Student: The target is a GIY-YIG domain-containing protein from the Patescibacteria group: MYFVYFLQSLKNNKVYIGSTEKLPEIRLKEHNEGTNKFTRNNRPLKLVYFEKYFCKQDSTAREKFYKSGFGKMIKKIIIQTINNNAQFQPKADRPMAEVRVLH

The starting nanobody, numbered sequentially along its chain, is: QVQLVESGGGSVQAGGSLRLSCAASGVISSIYLMGWFRQAPGKQREFVAAINVSSGRTYYADSVKGRFTITRDNAKNTMYLQMDSLKPEDTAVYYCNAFLLERGQPDTSYWGQGTQVTVSS

Computed backbone of the complex, before any changes:
Amino acid sequence: MYFVYFLQSLKNNKVYIGSTEKLPEIRLKEHNEGTNKFTRNNRPLKLVYFEKYFCKQDSTAREKFYKSGFGKMIKKIIIQTINNNAQFQPKADRPMAEVRVLH
Amino acid sequence: QVQLVESGGGSVQAGGSLRLSCAASGVISSIYLMGWFRQAPGKQREFVAAINVSSGRTYYADSVKGRFTITRDNAKNTMYLQMDSLKPEDTAVYYCNAFLLERGQPDTSYWGQGTQVTVSS
């Protein structure tokens, strides 16, 4: 099982995109421990979004998509949708990640 | 559901101190991070401080580092923000929040209703 995930900094709202074979919650904990040089200075981070894939090739391609020009626009829309739903509510459910079953 | 109840806000002169509390109740076992944000009139909400529930690691915004101290009492499920050397620019509504991490789900966040802190010069 493979994941593409977004982490967002509570300090500066910067978003990190990654892919992993681990559960996204395990990767979030590792990033907040400071083991990743790209996010170390932006801690603490929250897990705002992820997608699940059965195939590593698809998760890698999707990560690259979100880093491309068009994919960055889609990422911004996803993040904006999540932020709009999180306004001052006792509970806020985030939009569900799109799950692809390719195999 | 998680409920967050804030207390300890008020008015104080510059250089003074306040201690904010945030008590968490409900289904709290998945909380991994608790923190404080603040919002001054006409400004965006900004990060103040956070504490990792399991490790106890703390994080601070640069503007409060060395003056504010975040702690947590695990037995009471209560987080505290000790605010020392307060400045007029610390005047804001302070919001407690909690982030929950459940397997197979993105983070869910909960917010308190806020407590006013006013620092007079």

Tutor: Every structure and outcome here comes from computational prediction, not from laboratory measurement.

Student: The first variant changes the binder's Leu33 to Pro in CDR1, with Pro106 to Ala and Thr108 to Ile in CDR3. How does it fare?

Tutor: It ranks far worse than the start, which remains the baseline. Originally, Leu33 rests against the target's Pro44 and Pro106 against its Phe50, while Thr108 has no steady partner. The variant cannot be placed reliably on the target, and no single replacement can be blamed.

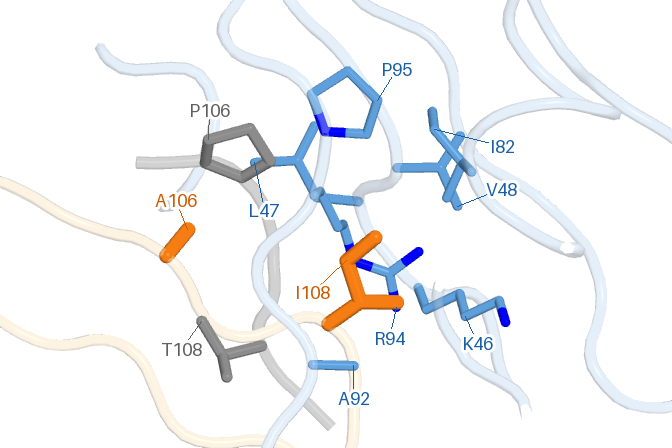
Pro106 to Ala and Thr108 to Ile are overlaid on the earlier pose near target Lys46, Leu47 and Val48, with old side chains gray, new ones orange and target residues blue. In every panel, a dashed line is a polar contact in that particular model; the discussion ignores those that don't recur across predictions.

Student: What about Tyr110 to Ala, in CDR3?

Tutor: That is expected to hurt greatly. The binding arrangement becomes uncertain, although Tyr110 has no consistent target contact to explain it. Perhaps its ring supports the shape of the loop.

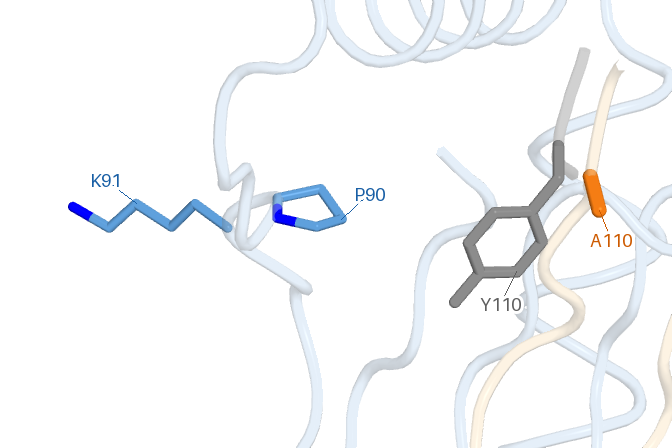
Tyr110 to Ala is shown with target Pro90 and Lys91.

Student: And Gly104 to Leu, in the same loop?

Tutor: It ranks better and becomes the baseline. Glycine only grazes the target's Glu25 and Phe50. Leucine lies against target Phe3 and Leu23, and its backbone hydrogen-bonds to Glu25. The binder's Pro106 also gains contact with target Val48. The added side chain probably covers a hydrophobic patch that glycine leaves exposed.

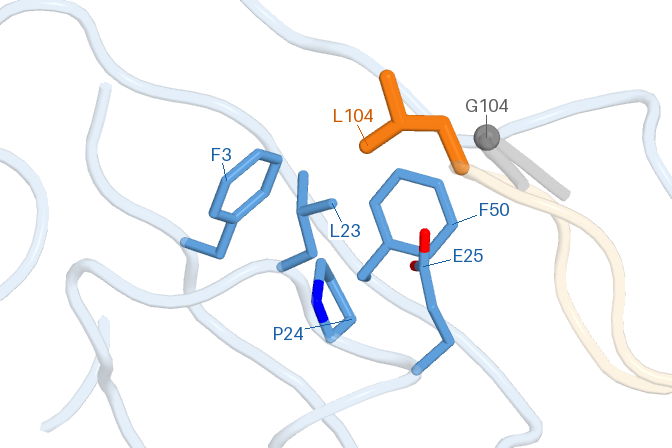
Gly104 to Leu is shown with target Phe3, Leu23, Glu25 and Phe50.

Student: What happens with Phe99 to His, Asp107 to Thr and Thr108 to Ile, all in CDR3?

Tutor: The variant comes out ahead in the prediction, so all three carry forward. His99 keeps phenylalanine's contact with target Leu10 but loses Lys46. Thr107 retains the hydrogen bonds to the backbone of target Leu47 and the contact with Lys46, though it packs less against Leu47. Position 108 still has no steady partner. Elsewhere, binder Leu104 gains target Phe50, and binder Arg103 loses target Glu25. These mixed changes don't clearly explain the gain or single out a replacement.

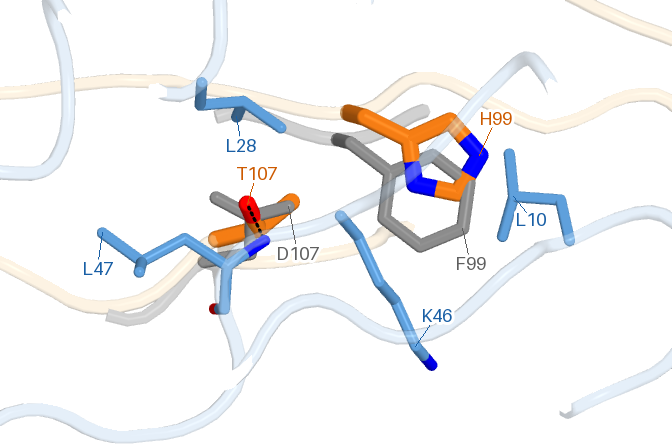
Asp107 to Thr and Phe99 to His are shown with target Leu10, Lys46 and Leu47.

Student: How about Tyr59 to Arg in CDR2, with Leu104 to Lys and Ile108 to Leu?

Tutor: It ranks far lower, with no dependable placement. In the baseline, Tyr59 hydrogen-bonds to the backbone of target Asn32 and lies against Arg43 and Pro44, while Leu104 covers target Phe3, Leu23 and Phe50. Ile108 has no regular contact. Positive charge plausibly suits neither patch, but the effects aren't separated here.

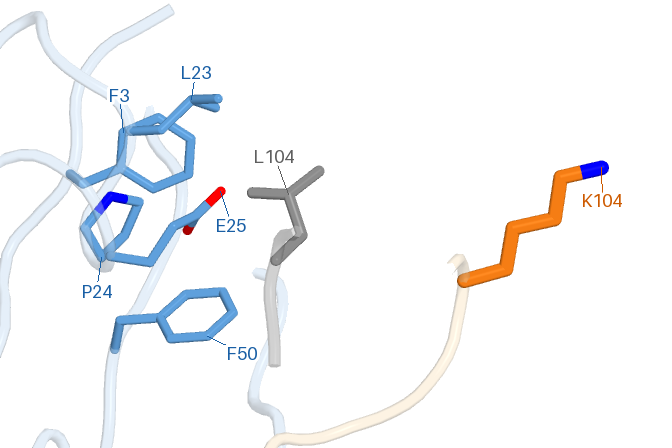
Leu104 to Lys is overlaid on the earlier pose near target Phe3, Leu23 and Phe50.

Student: What does Ser109 to Glu do in CDR3?

Tutor: It is expected to enhance affinity, and it joins the baseline. Serine has no steady partner, whereas the longer, negative glutamate reaches target Lys46 and forms a salt bridge, the likely source of the gain. The binder also shifts: its His99 meets target Lys46 and its Thr107 packs against target Leu47, while its Leu101 and Leu104 lose target Glu25 and Phe50, respectively.

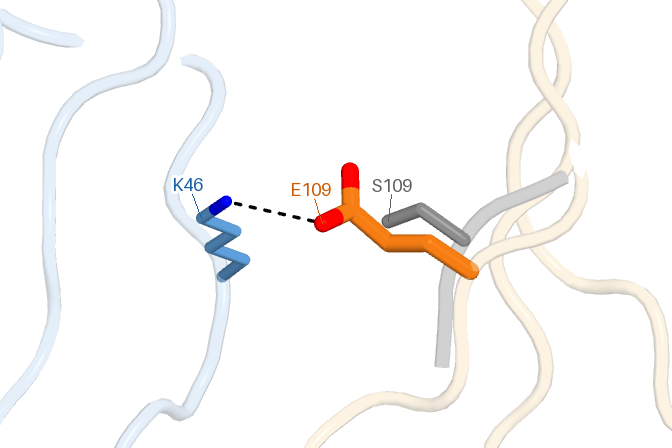
Ser109 to Glu is shown with target Lys46.

Student: And Ser54 to Asp in CDR2, with Glu102 to Arg and Thr107 to Ser in CDR3?

Tutor: That combination ranks worse. Position 54 has no consistent contact either way, and position 102 only brushes target Glu25. Ser107 keeps the hydrogen bonds but loses threonine's packing against target Lys46 and Leu47, while binder Leu101 regains target Glu25. Threonine's methyl group may matter, though this variant doesn't isolate it.

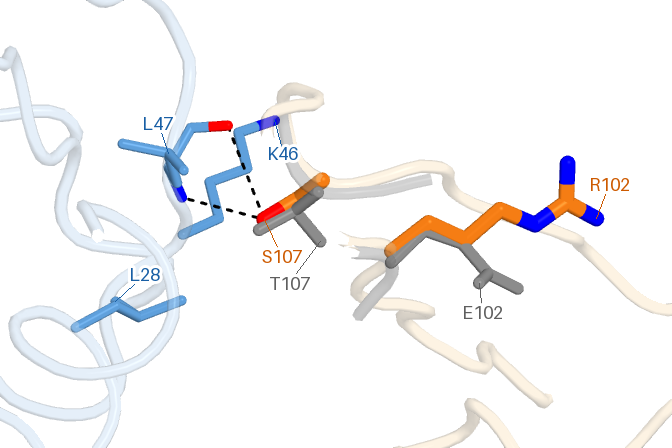
Thr107 to Ser and Glu102 to Arg are shown with target Leu28, Lys46 and Leu47.

Student: What about Leu101 to Ile, Pro106 to Ala and Thr107 to Arg?

Tutor: Together they are expected to reduce affinity sharply, and no reliable complex emerges. In the baseline, Leu101 meets target Leu28 and Lys29, Pro106 meets target Val48 and Phe50, and Thr107 pairs with the target strand at Leu47. Reshaping all three may spoil the fit of CDR3.

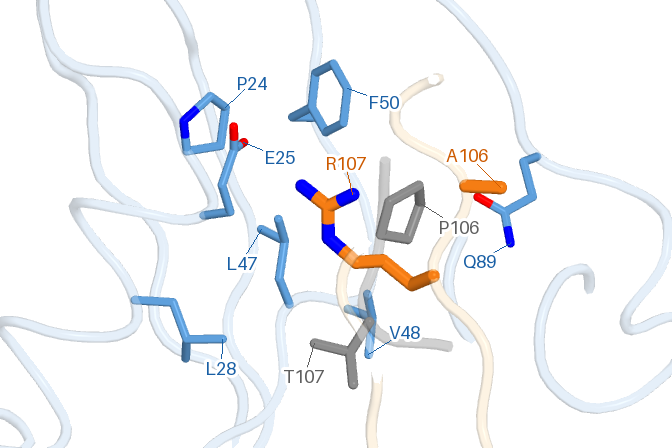
Thr107 to Arg and Pro106 to Ala are overlaid on the earlier pose near target Leu47, Val48 and Phe50.

Student: How does Arg57 to Tyr, in CDR2, compare?

Tutor: It ranks about the same, so Arg57 stays. Arginine sits near the target's Arg43, another positive charge, while tyrosine makes only glancing contact there. Removing that apparent repulsion brings no clear benefit, which suggests it costs little.

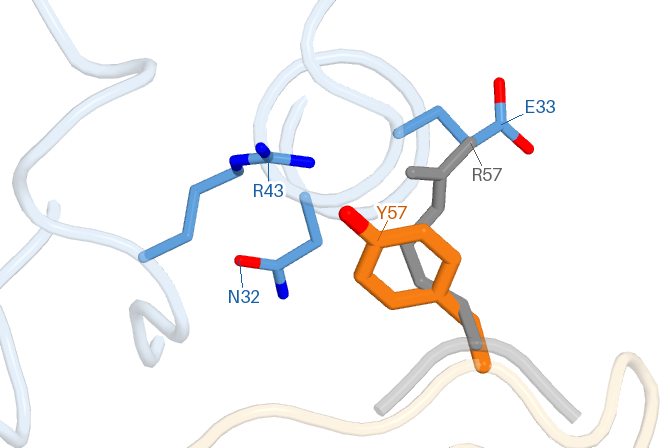
Arg57 to Tyr is shown with target Asn32, Glu33 and Arg43.

Student: And Arg57 to Thr, with Gln105 to Ser and Thr107 to Ser in CDR3?

Tutor: This one comes out behind in the prediction. Thr57 has no steady partner, and position 105 still only skims the target. Ser107 again loses packing against target Lys46 and Leu47, a possible cause. New contacts from binder Leu104 to target Phe50 and from binder Glu109 to target Met96 apparently don't compensate.

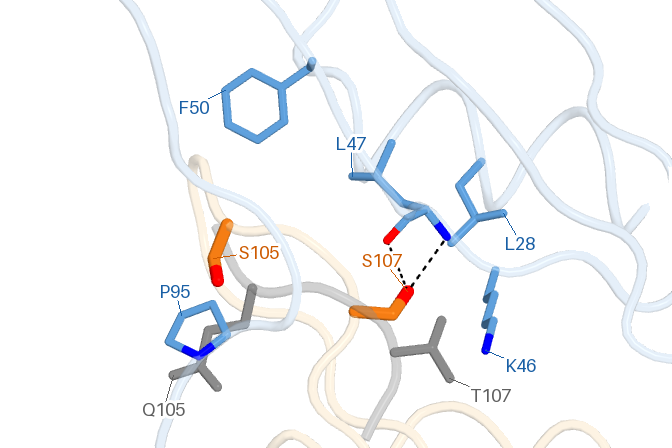
Thr107 to Ser and Gln105 to Ser are shown with target Lys46, Leu47, Phe50 and Pro95.

Student: What follows from Leu104 to Ser, Gln105 to Glu and Thr107 to Asp?

Tutor: The variant ranks much lower. Ser104 keeps its backbone hydrogen bond to target Glu25 but loses Phe3 and Leu23. Glu105 stays peripheral, and Asp107 loses a hydrogen bond to target Leu47 while keeping the backbone pairing. The binder shifts, moving its Leu101 from target Leu28 and Lys29 to Glu25 and Leu47. Uncovering the hydrophobic patch probably contributes.

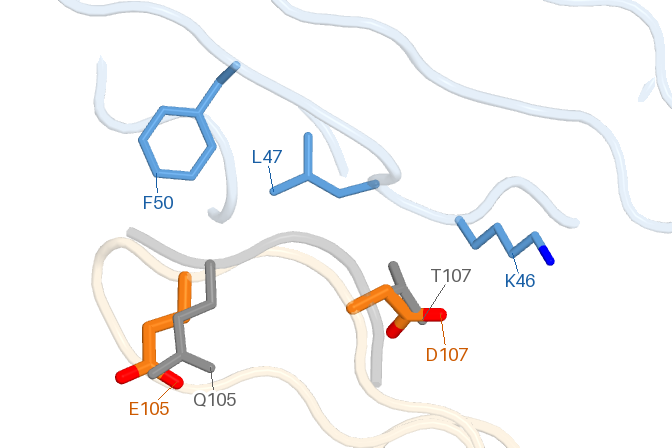
Thr107 to Asp and Gln105 to Glu are shown near target Lys46, Leu47 and Phe50, with the old binder overlaid on the new pose.

Student: What about Tyr59 to Arg alone?

Tutor: It ranks far worse, and the binder's placement becomes unreliable. Tyrosine's ring fits against target Arg43 and Pro44, with a hydrogen bond to Asn32. A flexible, positive side chain probably cannot reproduce that fit.

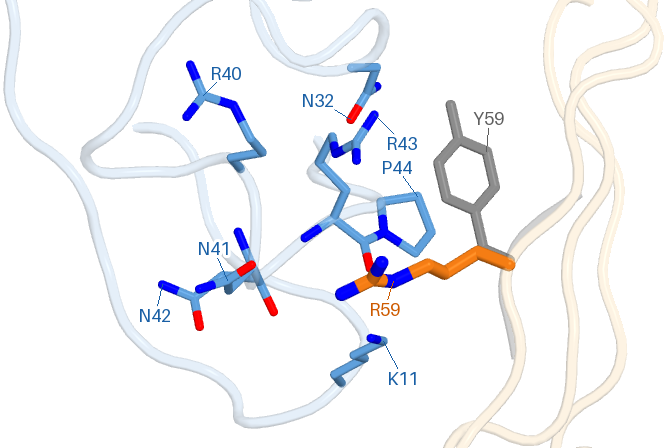
Tyr59 to Arg is overlaid on the earlier pose near target Asn32, Arg43 and Pro44.

Student: And Ala50 to Leu in CDR2, with Arg103 to Lys and Thr107 to Ser?

Tutor: They are expected to hurt badly. In the baseline, Ala50 just reaches target Pro44, Arg103 leans on target Leu23, and Thr107 engages target Lys46 and Leu47. A leucine might crowd Pro44, but the variant has no trustworthy pose, so the cause stays open.

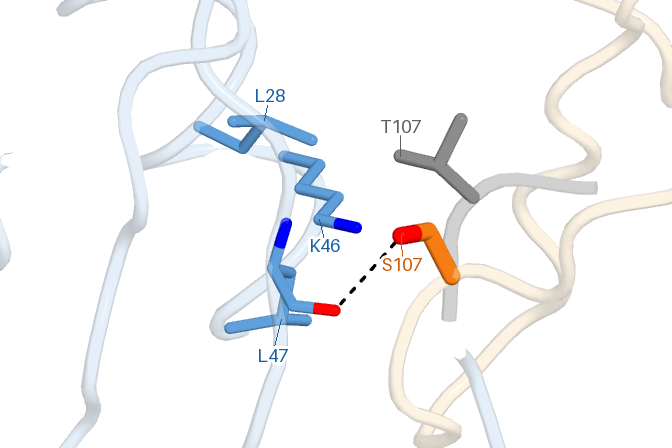
Thr107 to Ser is shown with target Leu28, Lys46 and Leu47.

Student: How does Tyr59 to Leu fare?

Tutor: It comes out far behind in the prediction, without a reliable binding arrangement. Leucine is uncharged, so repulsion from target Arg43 cannot explain both replacements at this position. More likely, the site needs tyrosine's flat ring, its hydrogen bond to target Asn32, or both.

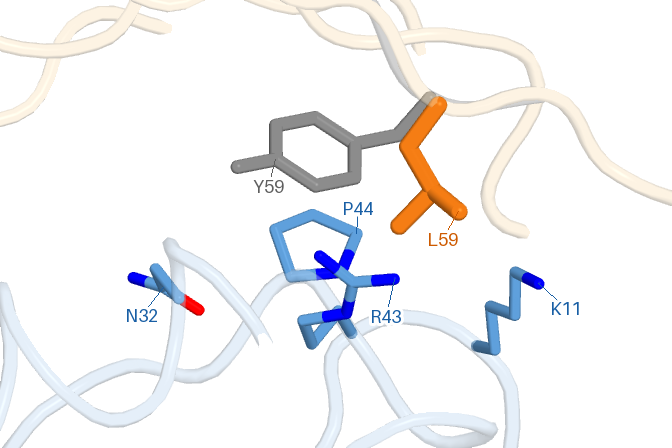
Tyr59 to Leu is overlaid on the earlier pose near target Asn32, Arg43 and Pro44.

Student: What about Leu101 to Tyr?

Tutor: It ranks lower. Leucine nestles against Leu28 and Lys29 on the target's helix, whereas tyrosine only grazes target Glu25, and the binder shifts. The ring may be the wrong shape for that space.

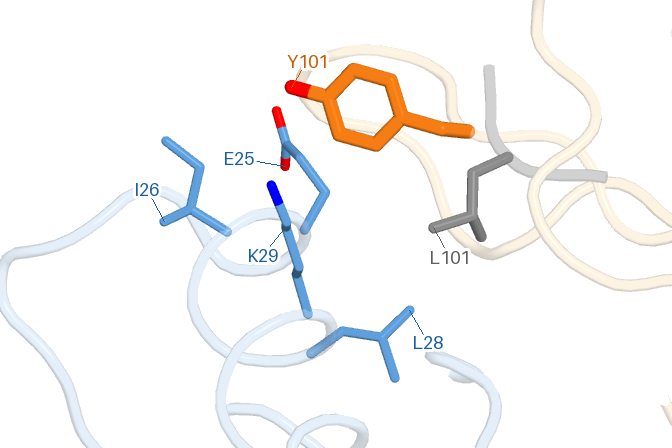
Leu101 to Tyr is shown with target Glu25, Leu28 and Lys29.

Student: And Leu101 to Glu?

Tutor: That is expected to reduce affinity. Glutamate loses target Leu28 and Lys29 and lies against Glu25, forming no salt bridge with the lysine. Both replacements suggest that a compact hydrophobic side chain suits this spot.

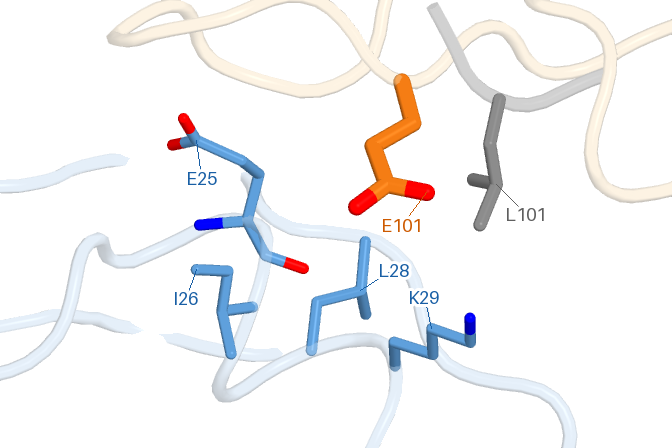
Leu101 to Glu is shown with target Glu25, Leu28 and Lys29.

Student: What does Glu109 to Gly do?

Tutor: It ranks worse. The salt bridge to target Lys46 disappears, as does binder His99's contact with that lysine. Binder Leu101 and Leu104 regain target Glu25 and Phe50, respectively, but the charge pair appears to be worth more.

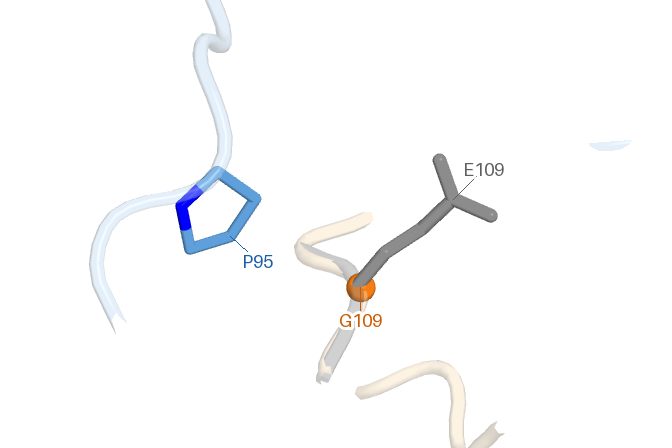
Glu109 to Gly is shown near target Pro95, with the old binder overlaid on the new pose.

Student: Which design is best overall?

Tutor: The one carrying Phe99 to His, Gly104 to Leu, Asp107 to Thr, Thr108 to Ile and Ser109 to Glu. It ranks far better than the start, and its interface is predicted with confidence: QVQLVESGGGSVQAGGSLRLSCAASGVISSIYLMGWFRQAPGKQREFVAAINVSSGRTYYADSVKGRFTITRDNAKNTMYLQMDSLKPEDTAVYYCNAHLLERLQPTIEYWGQGTQVTVSS

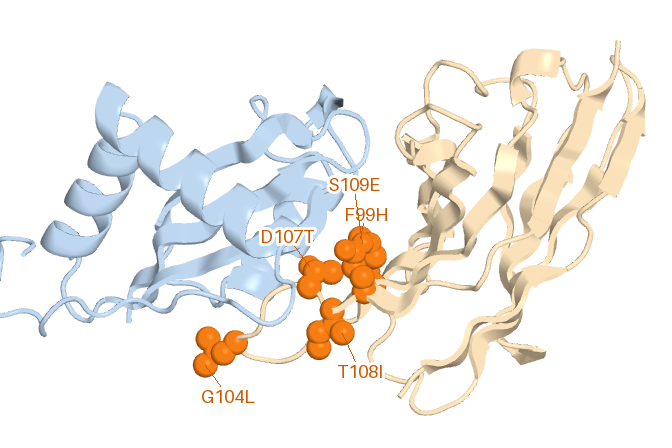
The whole final complex is shown with the target pale blue, the binder pale orange and side chains that differ from the start as orange spheres.

Student: So what does this target want from a binder?

Tutor: The predictions favor a hydrophobic side chain at binder position 104 against target Phe3 and Leu23, and glutamate at 109 beside target Lys46. They also favor tyrosine at 59 against target Asn32, Arg43 and Pro44, and leucine at 101 against the helix. Single replacements support each of these.

Thr107 and Pro106 along the target strand look worth keeping, though that evidence comes from combined replacements. The binder's Leu33, Phe37, Phe47 and His99 cover the target loops around Leu10 and Pro44, but their individual importance is untested.

The predictions argue against arginine or leucine at 59, tyrosine or glutamate at 101, glycine at 109 and, less certainly, polar residues at 104. They also favor keeping Tyr110, even though it has no steady contact with the target.